Designing a minibinder for UPF0102 protein ENV79_01250

A valine with its backbone open to hydrogen bonding sits on a strand of UPF0102 protein ENV79_01250, from a candidate division WOR-3 bacterium. An 86-residue minibinder meets this strand and the neighbouring helix and loops. All structures and binding effects here are computed, not measured.

Target sequence: MKKNTGKKGEKIASNYLKKAGYKIVCQNYQKRFGEIDIIAEKNNEIIFVEVRSKGKNDFSPILTITKRKIEKLKNLALNYLSENGIADKQVRFDIIGLVKKNGKFFIEHIKNAF

Starting binder: MSIEEELEYLSPFGPRNMLEKARRMKELLKRVLGEDEEAVERIRKVAENALLFGRLMLKSGKVPEKFRKRVEEAIKEAEEILRMLE

Each mutant is built on, and compared with, the working design, the best so far. Substitutions are always in the binder.

1. Q: What does Phe13→Val + Gly14→Tyr + Pro15→Ile do? In this loop, Phe13 pairs backbones with target Val91, Gly14 brushes target Lys89 and Gln90, and Pro15 rests on target Ala87. A: Predicted binding is weaker, with no reliable pose. Replacing both glycine and proline may reshape the loop, though no substitution is isolated.

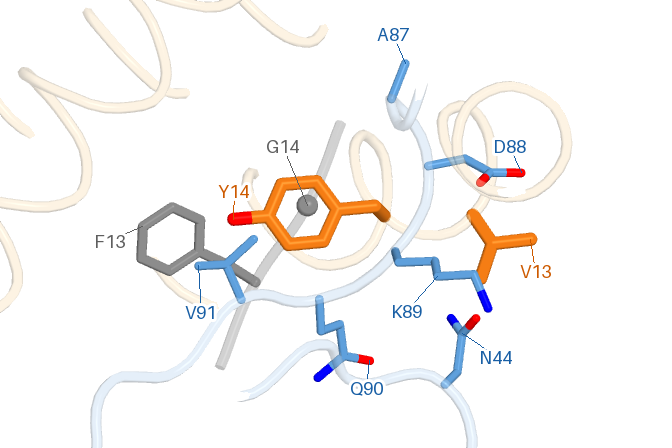
Gly14→Tyr + Phe13→Val laid onto the earlier pose near target Gln90 and Val91, with old side chains gray, new ones orange and target residues blue. Here and below, any dashes link polar atoms that lie close in one sampled model; the description keeps to bonds found in a majority of the models.

2. Q: What about Pro12→Ser, where the loop proline lies against target Glu45 and Gln90? A: Predicted binding is much stronger, and this becomes the working design. Ser12 hydrogen-bonds to target Glu45 and touches target Arg92, while binder Lys62 gains contact with target Asn79. Serine probably helps by offering the carboxylate a donor, which proline lacks.

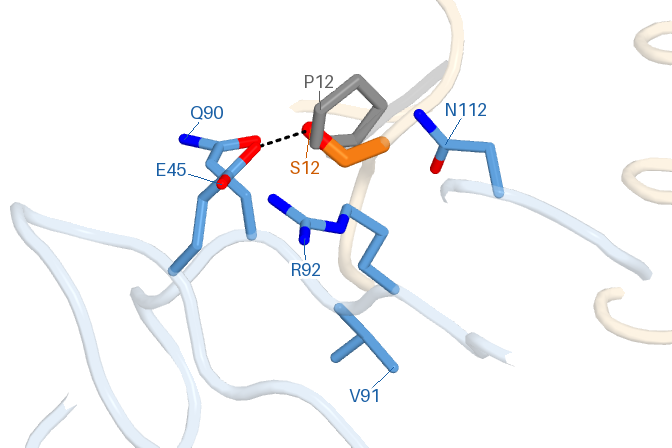
Pro12→Ser with target Glu45, Gln90 and Arg92.

3. Q: How does Asn49→Leu + Phe53→Glu + Pro64→Ile fare? On helix 3, Asn49 touches target Phe114, and Phe53 covers target Lys74, Leu78, Val91 and Phe93; Pro64 grazes target Ala87. A: It comes out far behind in the prediction, without a dependable pose. Charge on that greasy patch is a plausible cause, but the other substitutions may contribute.

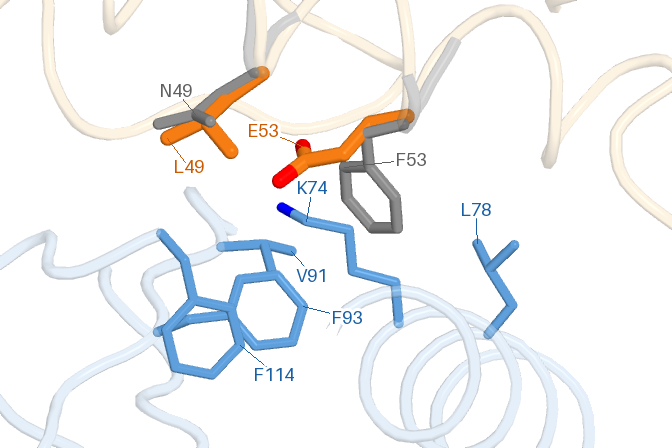
Phe53→Glu + Asn49→Leu laid onto the earlier pose near target Leu78, Phe93 and Phe114.

4. Q: And Ser12→Val + Leu28→Tyr + Leu52→Arg? Ser12 bonds to target Glu45, Leu28 has no lasting target contact, and Leu52 leans on target Lys74. A: This mutant is far less likely to bind, by the model, and its placement is uncertain. Valine lacks serine's hydroxyl, and arginine may repel the lysine.

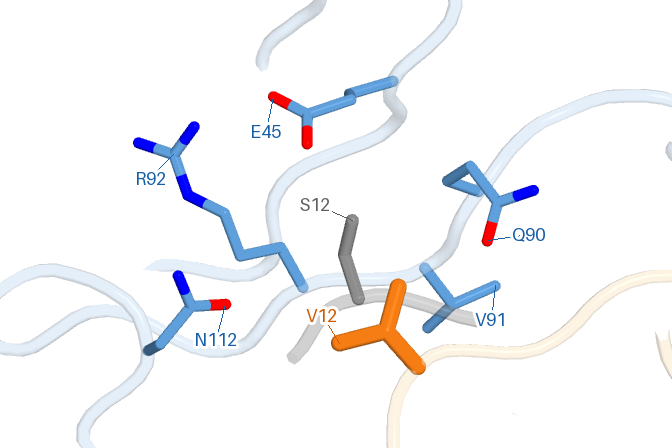
Ser12→Val with target Glu45 and Arg92.

5. Q: What happens with Asn49→Tyr alone, beside target Phe114? A: Predicted binding is much weaker, and no convincing pose emerges. The space may be too tight for a ring, or may need asparagine's amide.

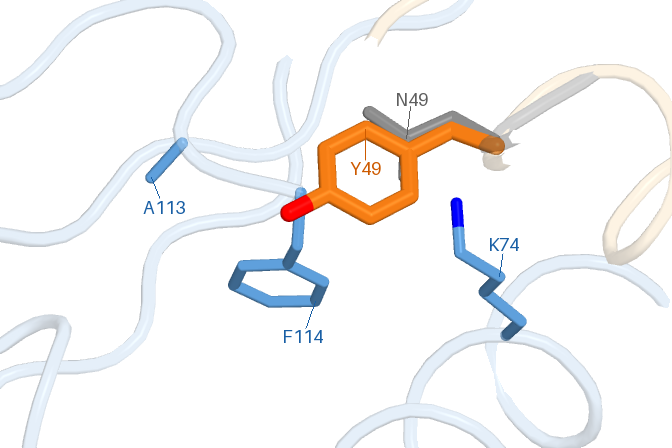
Asn49→Tyr laid onto the earlier pose near target Lys74 and Phe114.

6. Q: What does Phe13→Met do at the residue that pairs backbones with target Val91? A: The mutant falls far behind in the prediction, with no trustworthy pose. Methionine can make the same backbone bond, so the contacts leave this unexplained.

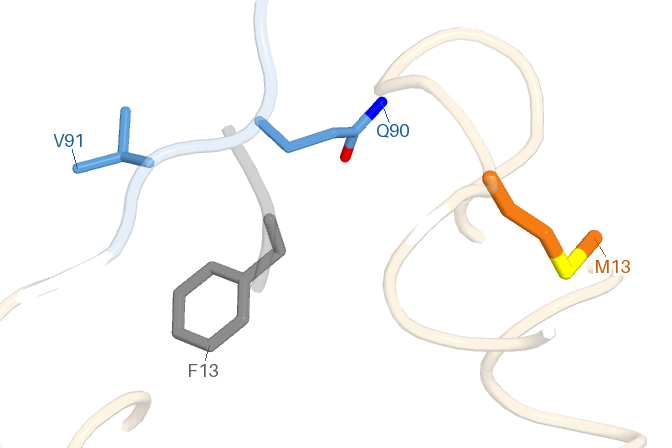
Phe13→Met laid onto the earlier pose near target Gln90 and Val91.

7. Q: How about Asn49→Met, again next to target Phe114? A: By the model, it is much less likely to bind and finds no clear placement. Flexible methionine and rigid tyrosine both losing suggests a preference for a small, polar side chain.

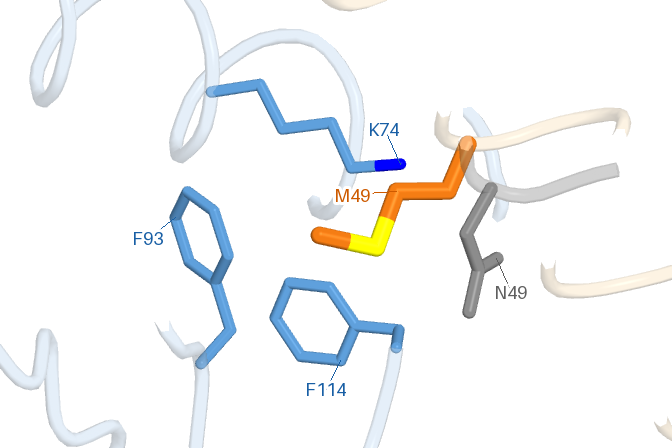
Asn49→Met with target Lys74, Phe93 and Phe114.

8. Q: What follows from Ser12→Val + Gly14→Met + Arg16→Asn + Leu56→Lys? Ser12 bonds to target Glu45, Gly14 skims target Lys89 through Val91, Arg16 touches target Asp88, and Leu56 meets target Glu71, Lys74 and Asn75. A: Predicted binding is far weaker, with the pose unresolved. Losing the serine's bond or crowding the loop could each be responsible.

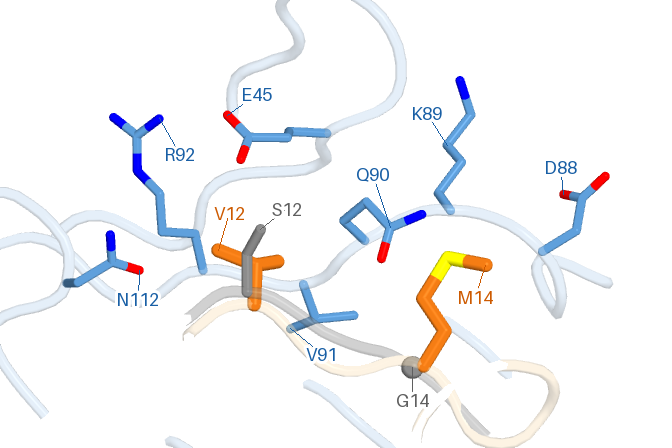
Ser12→Val + Gly14→Met laid onto the earlier pose near target Glu45, Gln90 and Val91.

9. Q: What does Lys21→Arg change, where the helix 2 lysine hydrogen-bonds to target Gln90? A: Predicted binding is about the same, and the working design keeps lysine. Arg21 touches that glutamine without the bond, which suggests the bond contributes little.

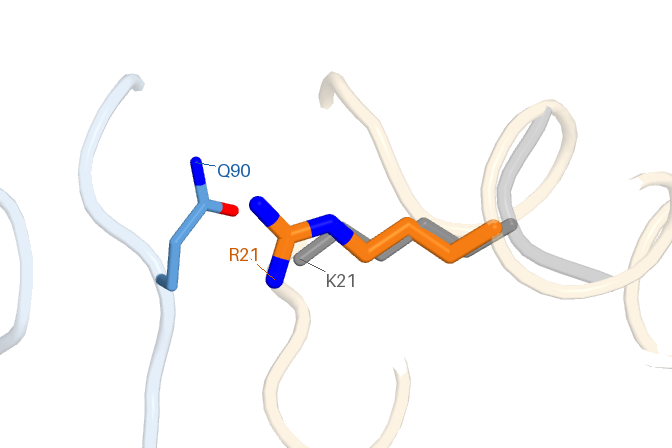
Lys21→Arg with target Gln90.

10. Q: How does Phe13→Met + Asn17→Phe + Lys21→Asn + Phe67→Tyr compare? Phe13 pairs with target Val91, Asn17 and Lys21 bond to target Gln90, and Phe67 rests on target Ala87. A: It comes out ahead in the prediction, and all four substitutions carry forward. Met13 keeps the backbone bond and reaches target Phe93, Phe17 spreads across target Asp88, Lys89 and Gln90, Asn21 bonds to that glutamine, and Tyr67 adds a hydrogen bond to target Asp88. Broader coverage of the target loop may explain the gain. Met13 lost on its own, so its effect apparently depends on its companions.

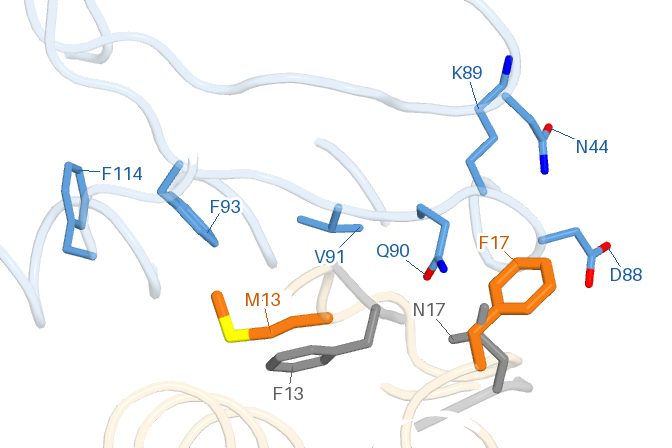
Phe13→Met + Asn17→Phe with target Asp88, Gln90, Val91 and Phe93.

11. Q: What about Leu56→Glu, where leucine lightly touches target Glu71, Lys74, Asn75 and Leu78? A: Predicted binding is much weaker, and no firm pose remains. Despite the nearby lysine, glutamate may be repelled by target Glu71 or be costly to shield from water.

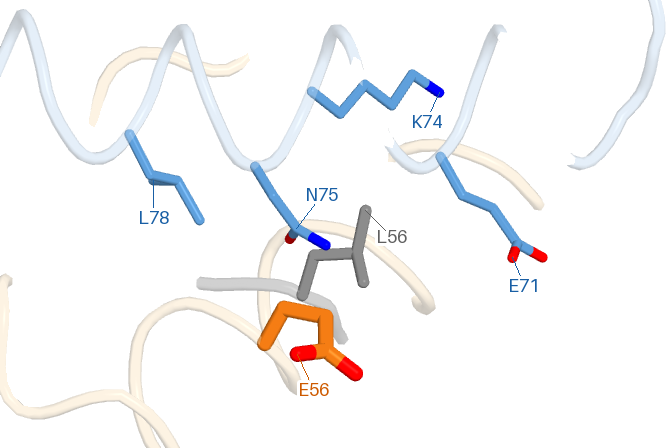
Leu56→Glu with target Glu71, Lys74, Asn75 and Leu78.

12. Q: What does Glu8→Arg + Arg42→Tyr + Tyr67→Arg bring? Glu8 forms a salt bridge with target Lys111, Arg42 has no regular target contact, and Tyr67 lies on target Ala87 and bonds to target Asp88. A: The mutant lands far behind in the prediction, lacking a credible pose. Charge reversal near the lysine or loss of the tyrosine ring may be the cause.

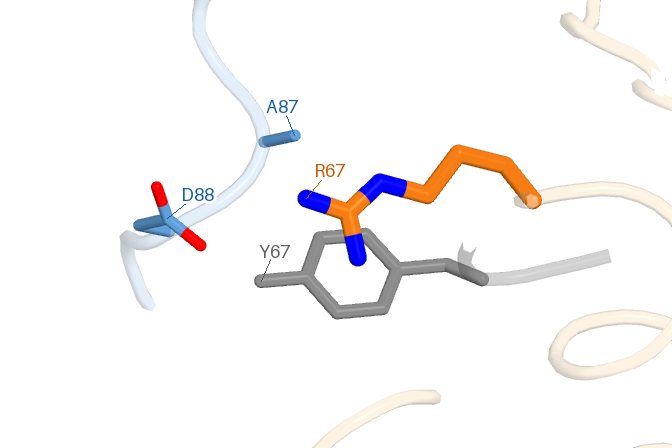
Tyr67→Arg laid onto the earlier pose near target Ala87 and Asp88.

13. Q: And Glu8→Asp + Gly54→Ala + Ala78→Leu? Only Glu8 has a steady target partner, Lys111. A: This mutant is more likely to bind, by the model, and becomes the working design. Asp8 gives up the salt bridge and just grazes target Asn112, binder Ala54 and Leu78 make no steady target contact, and Asn21 loses its bond to target Gln90. The contacts do not explain the gain; alanine and leucine may stabilize the binder's helices 3 and 4.

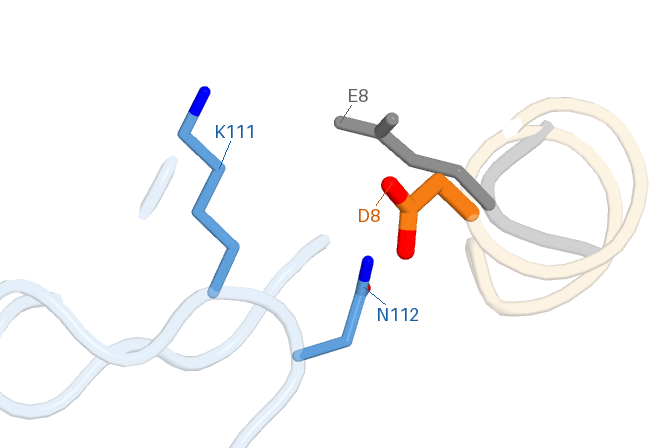
Glu8→Asp with target Lys111 and Asn112.

14. Q: How does Ser12→Thr + Phe53→Tyr + Leu56→Val + Tyr67→Trp fare? The old residues meet, respectively, the target's Glu45, its patch around Leu78, its Lys74 and its Asp88. A: Predicted binding is far weaker, with no settled pose. Though each substitution is conservative, a buried hydroxyl at binder position 53 or altered shapes elsewhere could spoil the fit.

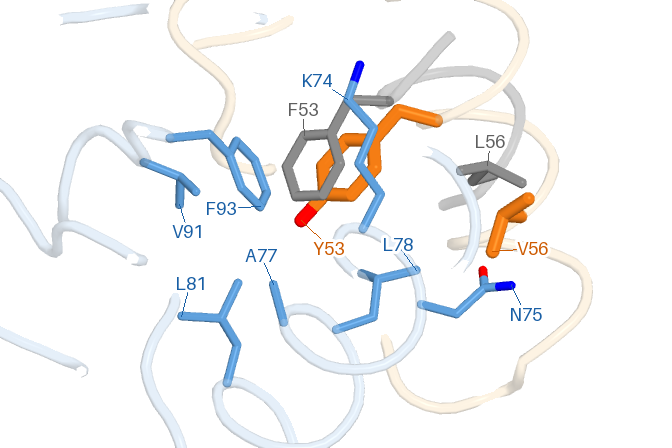
Phe53→Tyr + Leu56→Val with target Lys74, Leu78, Val91 and Phe93.

15. Q: What happens with Asp8→Met + Arg16→Tyr + Phe17→Met + Tyr67→Phe? Asp8 brushes target Asn112, while the other three all touch target Asp88. A: It is much less likely to bind, by the model, and cannot be placed reliably. The aspartate loses a positive neighbour and a hydroxyl donor together, which may account for the drop.

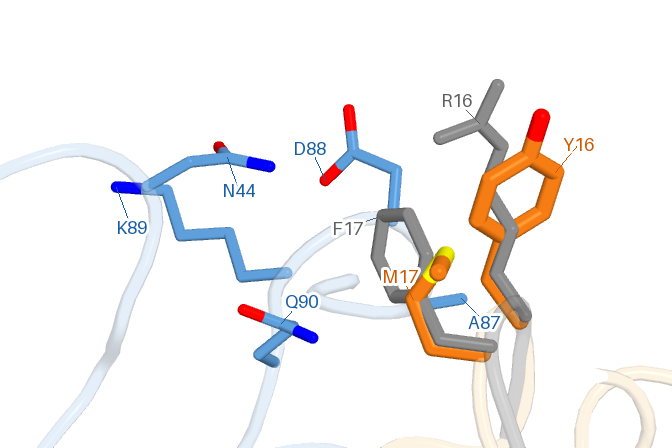
Phe17→Met + Arg16→Tyr laid near target Asp88, Lys89 and Gln90.

16. Q: What comes of Ser11→Pro + Ser12→Asn + Phe17→Tyr + Arg42→Leu? Ser11 and, faintly, Arg42 touch target Asn112, Ser12 bonds to target Glu45, and Phe17 covers target Asp88 through Gln90. A: The mutant comes out far behind in the prediction. Tyr17 adds hydrogen bonds to target Asn44 and the Asp88 backbone, and Pro11 still meets target Asn112, but Leu42 loses contact and Asn12 makes no bond to target Glu45. That missing bond may outweigh the additions, though it is not isolated.

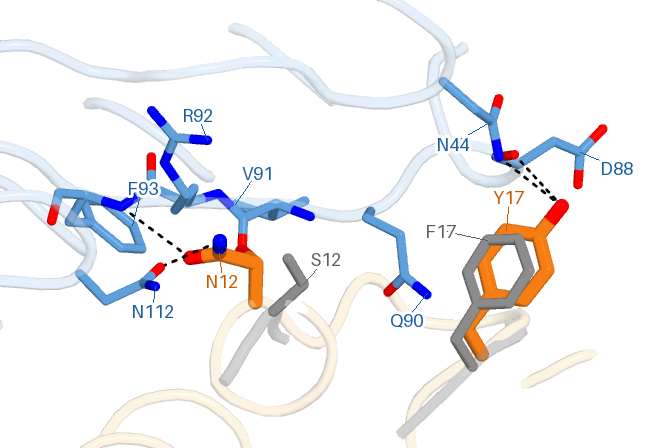
Phe17→Tyr + Ser12→Asn with target Asn44, Asp88 and Gln90.

The best design overall is mutant 13, with predicted binding much stronger than the start's and a confidently modelled interface. It carries Glu8→Asp + Pro12→Ser + Phe13→Met + Asn17→Phe + Lys21→Asn + Gly54→Ala + Phe67→Tyr + Ala78→Leu.

Final binder: MSIEEELDYLSSMGPRFMLENARRMKELLKRVLGEDEEAVERIRKVAENALLFARLMLKSGKVPEKYRKRVEEAIKELEEILRMLE

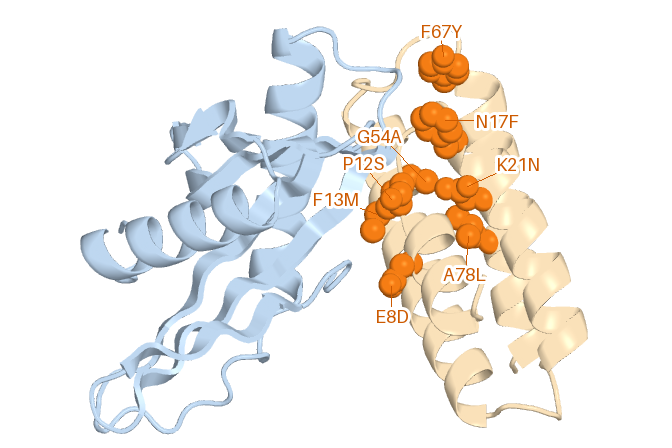
The final complex, target pale blue and binder pale orange, with side chains that differ from the start as orange spheres.

What does this target want? At its strands, the predictions favor a small hydroxyl donor, binder Ser12, facing target Glu45, and backbone pairing between binder residue 13 and target Val91. Along its helix they favor hydrophobic side chains, with binder Phe53 over target Leu78, Val91 and Phe93, and binder Leu52 and Leu56 against target Lys74. Small, polar binder Asn49 suits the space by target Phe114. Around target Asp88, they favor binder Phe17 and Tyr67 alongside Arg16, though the two rings gain only as part of a group.

The predictions argue against larger, greasier residues at binder position 49, glutamate at 56, and methionine at 13 on its own. Replacing binder Ser12 or Gly14, or adding charge at 52 or 53, also looks unfavorable, although that evidence comes only from combined substitutions.